Substitutions in a minibinder against a bacterial SCP orthologue domain

The target is the bacterial SCP orthologue domain-containing protein from Mycobacteriales.

Target sequence: MASRRSADPAKTLEAVSAVADWLRDPQRESPARAQLAEAVRLTARTLAAVAPGASVEVRVPPFVAVQCISGPKHTRGTPPNVVETDARTWLLLATGLLDIADAGASVQMSGSRAAEVAHWLPVVRIDP

Starting minibinder: SSLKERMREYLTDSLEDYIPAKEIDKIASDLAEEVEAKGGNVSEEELQKLFRKVMRENGYIGVTDYFLDAVAKYVYEQVFLQ

Backbone model:
Amino acid sequence: MASRRSADPAKTLEAVSAVADWLRDPQRESPARAQLAEAVRLTARTLAAVAPGASVEVRVPPFVAVQCISGPKHTRGTPPNVVETDARTWLLLATGLLDIADAGASVQMSGSRAAEVAHWLPVVRIDP
Amino acid sequence: SSLKERMREYLTDSLEDYIPAKEIDKIASDLAEEVEAKGGNVSEEELQKLFRKVMRENGYIGVTDYFLDAVAKYVYEQVFLQ
């Protein structure tokens, strides 16, 4: 086990809590880039840790991309199973403030297994 | 630090959970070589095009231009805009 930012639940909750008011109300002041990046990376790493594998890629540009969910690893030159979102949408999904079924066009999914990510969300809970 | 090492730092920020460190090092080396071939300074758009090229040459052909352009923009801002 490496030094484990993604494996530290207290640090993940702290990072998400630092941006939670903005998640609940986007008219609030936007978080600093470093706060946003930390929350996004720690929650994505938590997903990869609770659902380890290489079958689905979750991408939150430019902050992070992770692989998750068991099954055949994506090889170069083949279409991956992909979930791609902006940072705020990802954090809403990761915290349970938004159900993936309600995300609409805010989440881009491709590949037959991409929707399986919903099984593993949220990865951290905060109050609405 | 060298152009390659600065690029590796910021590419790692975006990609370390997706791409093995050895491959990030190669991508950073290839990207730095492309930038140096253009005289050591590029625009954001030029860096985005070079990054797409380098990623495809390293076998990452299924990654969207949207994702690649966002990563290249970040690298540009950190390396060239300081």

Every structure and outcome here comes from computational prediction, not from a lab measurement.

Round 1. What T64K produces is weaker predicted binding. The binder's loop threonine hydrogen-bonds to target E84, and the lysine variant cannot be placed reliably on the target. Lysine might seem a good partner for glutamate, but it is much longer than threonine and target R59 is nearby, so crowding or repulsion may be the problem. The starting sequence remains the working design.

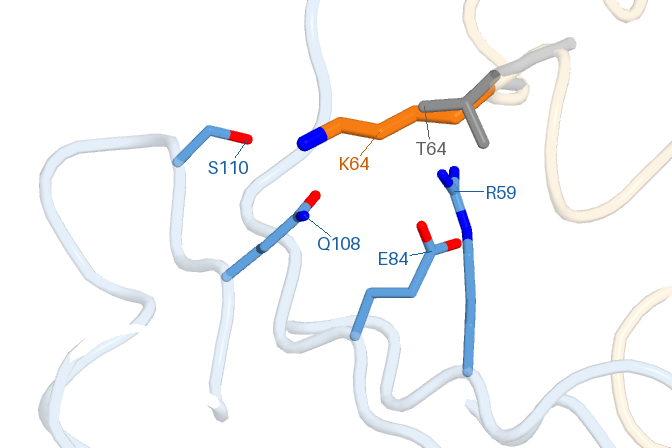
T64K laid onto the earlier design's pose, with the old side chain gray, the new one orange, and target R59, E84, Q108 and S110 blue. In every panel, a dashed line is a polar contact in that particular model; only those that persist from model to model count as bonds in the text.

Round 2. Computed for A70Y: weaker binding to the target. The alanine, in binder helix 4, rests against target P62, whereas the tyrosine variant has no dependable binding mode. A space that suits a methyl group probably cannot take an aromatic ring. Alanine stays.

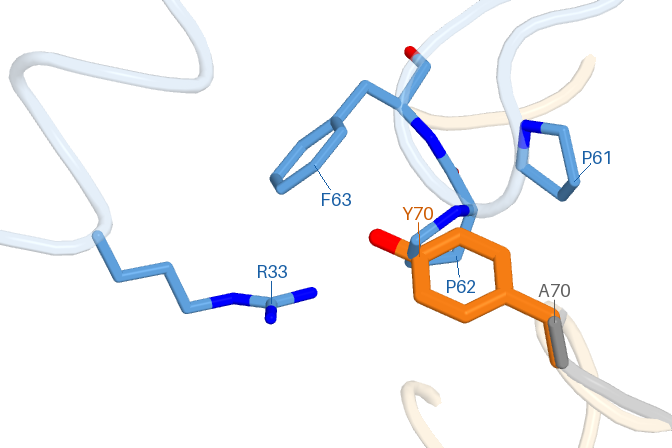
A70Y laid onto the earlier design's pose, beside target R33, P61, P62 and F63.

Round 3. Provided Y18R is present, the binder's hold on the target is predicted to tighten. The loop tyrosine hydrogen-bonds to target E57, lies against E57 and A65, and pairs its backbone with that of A65. Arginine gives up that pairing but forms a salt bridge with E57 and lies along target A65 and Q67. The charge pair, the different fit along the strand, or both could account for the gain. Y18R enters the working design.

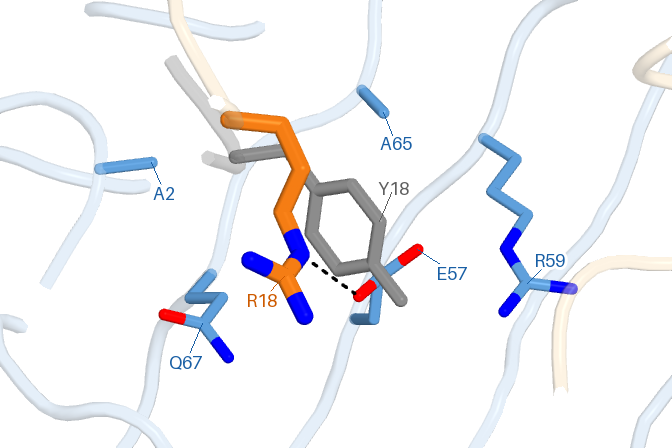
Y18R with target E57, R59, A65 and Q67.

Round 4. F67E+A70Y produces much weaker predicted binding. In binder helix 4, F67 covers target R59, P61 and A65, while A70 only grazes P61 and P62. The double variant has no trustworthy placement. Replacing a well-packed ring with a carboxylate is plausibly costly, though A70Y has already done harm alone and may share the blame. Neither is kept.

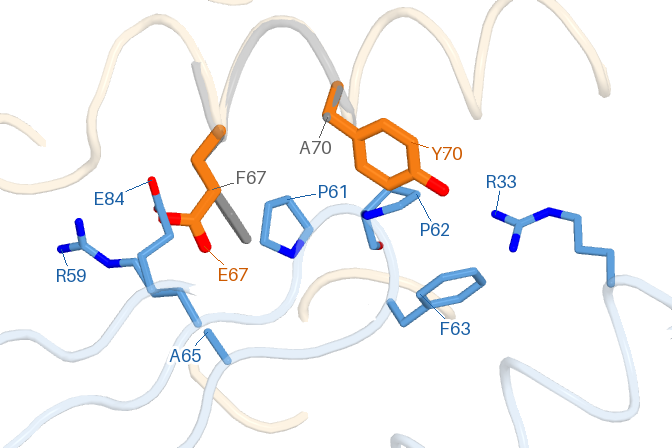
F67E+A70Y laid onto the earlier design's pose, near target R59, P61, P62 and A65.

Round 5. Computed for E33A+V63L: tighter binding. The binder's loop valine hardly reaches target R59, but the longer leucine settles against it, and the backbone of binder G62 gains a hydrogen bond to the same arginine. Binder position 33, in helix 2, makes no lasting contact in either form. Leucine is the likelier contributor, although the two are not tested apart. Both carry forward.

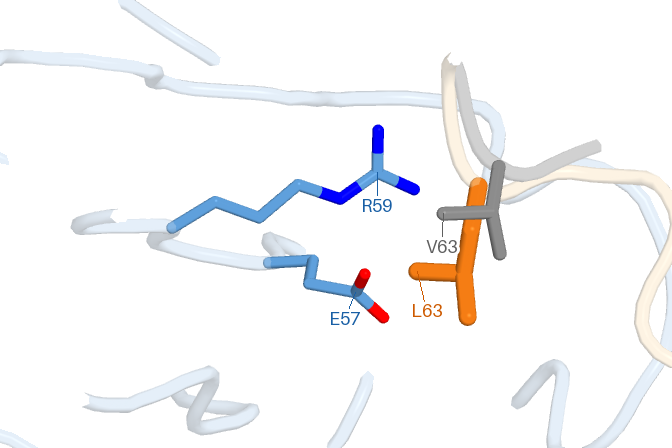
V63L beside target E57 and R59.

Round 6. With S14E present, the binder's hold is expected to loosen sharply. The serine in binder helix 1 hydrogen-bonds to the backbone of target P62, and with glutamate no convincing complex emerges. Glutamate is larger and cannot normally donate a hydrogen bond to a carbonyl, which suggests that this spot needs a small donor. Serine stays.

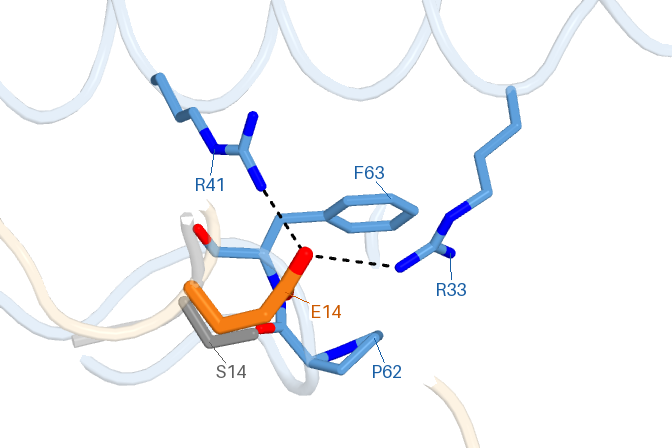
S14E with target R33, R41, P62 and F63.

Round 7. What E16D+E23R produces is weaker modelled binding. Binder E16, in a loop, makes a salt bridge with target R45 and a backbone hydrogen bond to R5, while the shorter aspartate merely brushes target R4. In binder helix 2, reversing the charge of E23 removes its salt bridge with target R76. Either loss could explain the result, and both glutamates are retained.

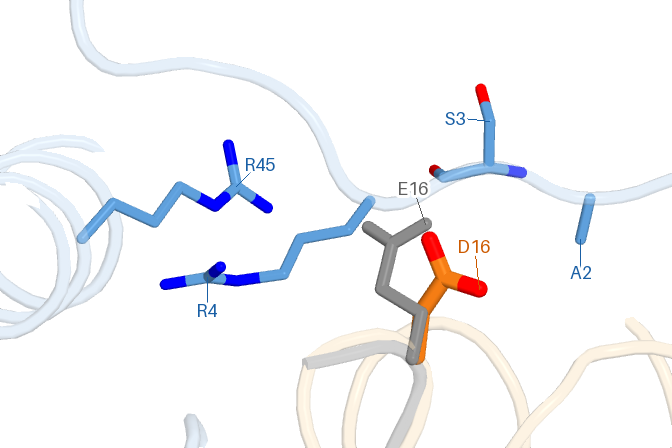
E16D with target A2, S3, R4 and R45.

Round 8. Computed for L63I+Y74I: essentially unaltered binding. Isoleucine at binder position 63 only skims target E57 and R59, where leucine sits firmly on R59. In helix 4, I74 keeps the tyrosine's contact with target P62 but loses R33. New packing of binder E16 on target R5 and binder F67 on target V64 may offset these losses. The working design is unchanged.

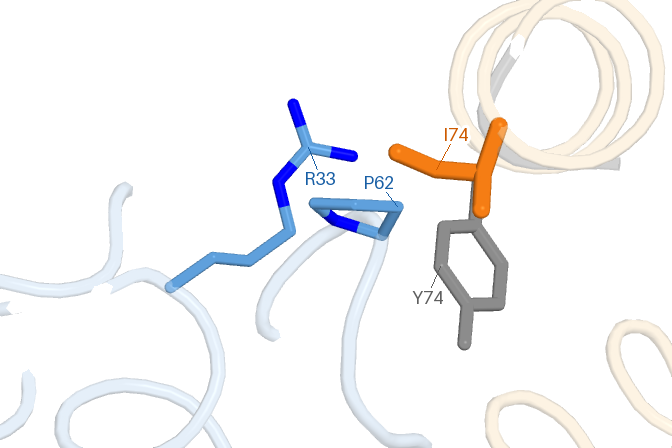
Y74I beside target R33 and P62.

Round 9. With R18Y+I19F+T64S in the binder's loops, its hold is predicted to loosen. Tyrosine still lies on target E57, A65 and Q67, but it trades the E57 salt bridge for a hydrogen bond and loses arginine's bond to the backbone of target T75. Binder residue 19 has no stable contact either way, and S64 hydrogen-bonds to target E84, which T64 only grazes here. Reversing round 3 is a plausible cause, but it is not isolated. All three are dropped.

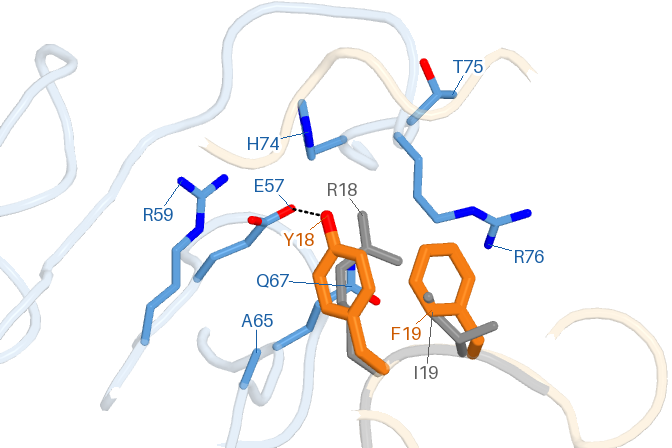
R18Y+I19F with target E57, A65, Q67, T75 and R76.

Round 10. I19A produces weaker predicted binding. Neither isoleucine nor alanine at this binder loop position touches the target consistently, so the contacts do not explain it. Isoleucine may help shape the loop that presents binder residues 16 to 18. It stays in the working design.

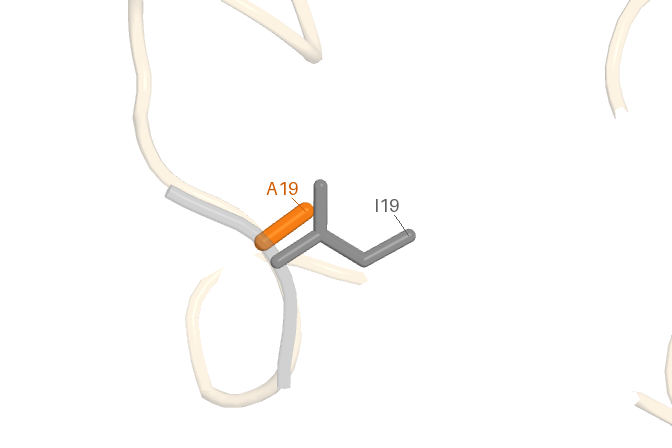
I19A, with no target residue close enough to be drawn.

Round 11. Computed for R18H: much weaker binding. The binder's arginine spans target E57, A65 and Q67, pairs with the charge of E57 and bonds to the T75 backbone. The histidine variant cannot be positioned with any certainty. Its rigid, polar and mostly uncharged ring may supply neither a charge pair nor good nonpolar packing. Arginine is retained.

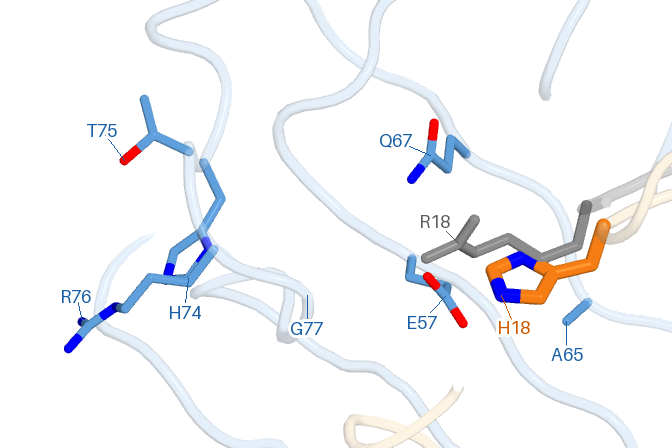
R18H with target E57, A65, Q67 and T75.

Round 12. Once D17S is present, the binder's hold is expected to loosen. This loop aspartate forms salt bridges with target R5 and R45 and also nestles against V64 and V66. Serine manages only a hydrogen bond to R45. A neutral hydroxyl appears to be a poor replacement for a negative charge between arginines, and D17 stays.

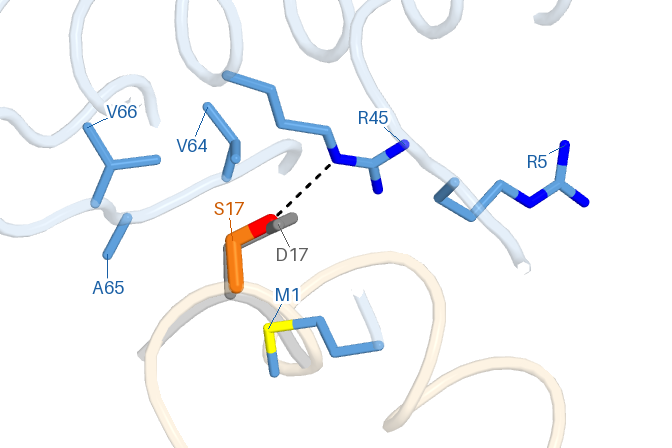
D17S with target R5, R45, V64 and V66.

Round 13. What Q78E produces is tighter predicted binding. The glutamine in binder helix 4 has no regular target contact, and glutamate only just reaches target R33. However, the neighbouring binder residue E77 gains a salt bridge with R33. The added negative charge may help draw that arginine toward this end of the helix. Q78E joins the working design.

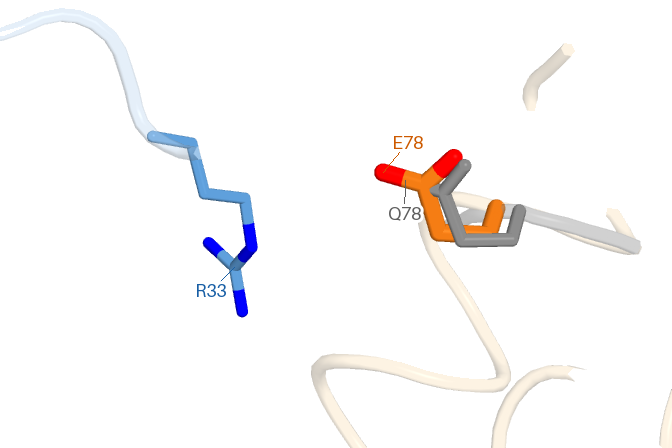
Q78E beside target R33.

Round 14. Computed for K22A: about the same binding. This position in binder helix 2 makes no persistent target contact as lysine or alanine, which fits the lack of effect. The working design keeps its lysine.

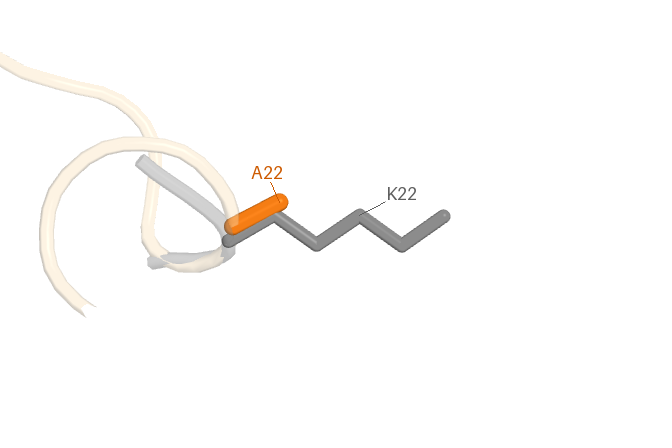
K22A, with no target residue near enough to show.

Round 15. With F67L in place, the binder's hold is predicted to loosen greatly. Leucine still meets target R59 and P61 but loses the phenylalanine's contact with A65. Being hydrophobic is apparently not enough at this helix 4 position, where the broad, flat ring probably fills the surface better than a branched chain. F67 stays.

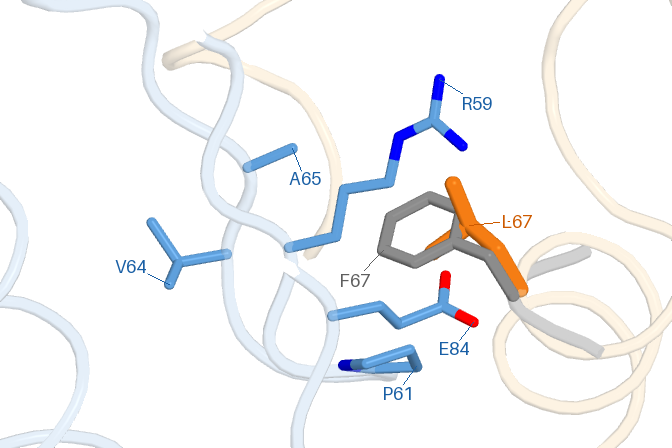
F67L with target R59, P61, V64 and A65.

Round 16. R18V+V71L+Y74Q produces tighter modelled binding. Binder V18 gives up the salt bridge with target E57 and lies along A65, V66 and Q67. In helix 4, L71 still meets target P62, and Q74 still meets R33 and P62. Elsewhere, binder D13 gains a backbone hydrogen bond to target R45, binder S14 pairs backbones with target A65, and binder E78 leans on target R33. Binder D17 and F67 lose their packing on target V64 and A65, respectively. The compact valine may let the nearby backbone sit closer, but no single substitution can be credited. All three carry forward.

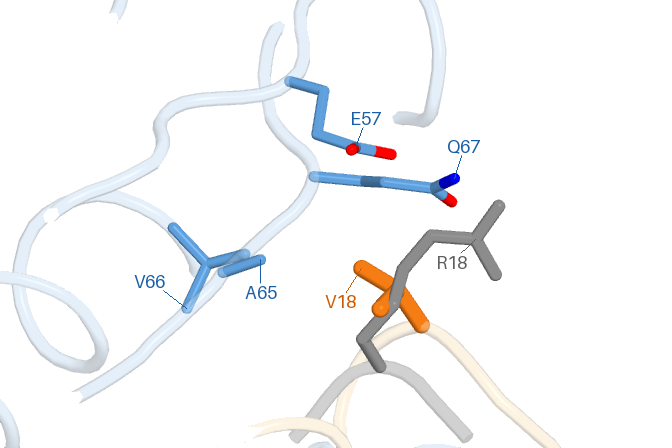
R18V with target E57, A65, V66 and Q67.

Round 17. Computed for D13K+T64N+Y66K: much weaker binding. In binder helix 1, K13 keeps the backbone bonds to target R41 and R45 but no longer packs against R41. Binder N64 preserves the hydrogen bond to target E84, while K66 in helix 4 loses the tyrosine's packing on target P61 and only brushes E84. Binder E78 also comes off target R33. New contacts from binder E23 and Y60 to target R76, and from binder I61 to target T78, do not compensate. The lost ring and the added positive charge near arginines are both suspects. None is kept.

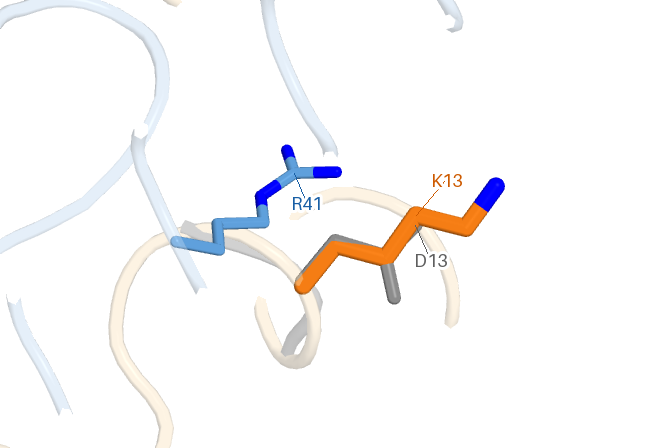
D13K beside target R41.

Round 18. With I19F+P20S present, the binder's hold is expected to loosen markedly. Both original loop residues lightly touch target M1; afterward F19 grazes target R76 and S20 has no lasting contact. Binder E16 loses a salt bridge with target R5, while binder S14 gains a hydrogen bond to target R41. These shifts hardly explain so large a drop, so a change in loop shape or stiffness is a possibility. Both substitutions are discarded.

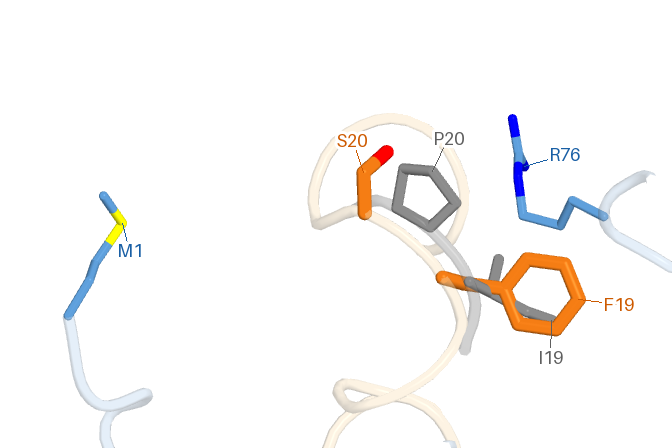
I19F+P20S with target M1 and R76.

Round 19. What Q74Y produces is tighter predicted binding. Like glutamine, the restored binder tyrosine lies on target R33 and P62, but it also reaches F63 and hydrogen-bonds to R41. Binder S14 gains packing on target F63, while binder A70 and L71 come off target P62 and binder E78 stops packing against target R33. A ring with a polar tip seems to suit this patch, which suggests that round 16 gains despite Y74Q. Q74Y is kept.

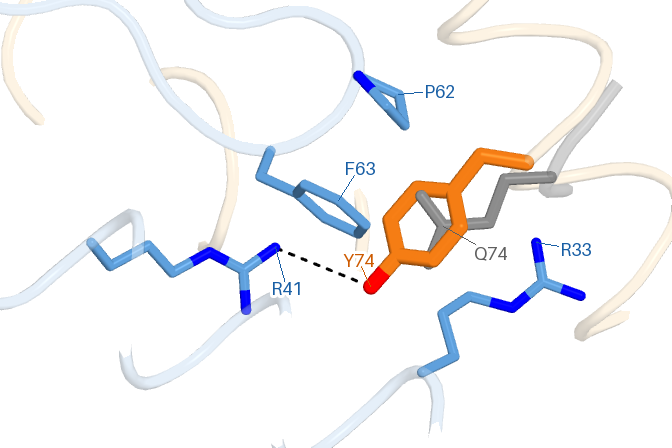
Q74Y with target R33, R41, P62 and F63.

The best design overall is the one from round 19, which carries Y18V+E33A+V63L+V71L+Q78E relative to the start. It is predicted to bind far better than the starting design, and its interface is modelled with confidence.

Final sequence: SSLKERMREYLTDSLEDVIPAKEIDKIASDLAAEVEAKGGNVSEEELQKLFRKVMRENGYIGLTDYFLDALAKYVYEEVFLQ

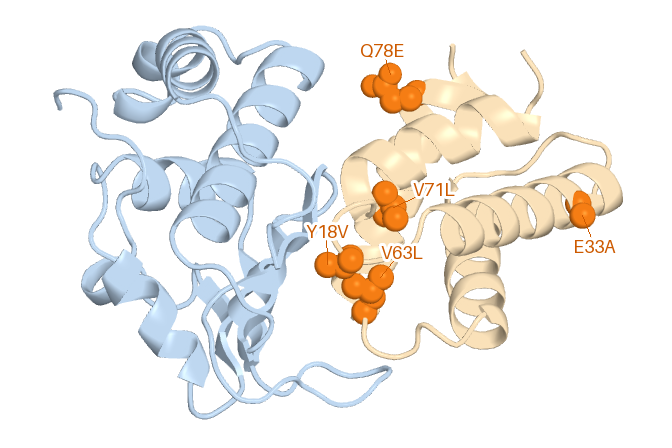
The whole final complex, with the target pale blue, the binder pale orange, and side chains that differ from the start as orange spheres.

The predictions favor a binder that meets this arginine-rich surface with acidic side chains: binder E16 and D17 at target R45, and binder E77 and E78 at target R33. They also favor a small hydrogen-bond donor at binder position 14, with the backbone of residues 13 and 14 close enough to bond to the target. Binder position 18 should fit along target A65 to Q67. Arginine does better there than tyrosine or histidine, while valine, tested only alongside other substitutions, suggests that the salt bridge to target E57 is dispensable.

Around target R59 to F63, the predictions favor aromatic packing from binder F67 and Y74, and probably Y66. In the best design this is supported by binder L63 on target R59 and a short polar residue, binder T64, at target E84. They argue against glutamate at binder position 14, removing the charge at 17, a bulky ring at 70, lysine at 64 and losing the ring at 67. They also favor keeping binder I19, and possibly P20, even though neither has much contact with the target.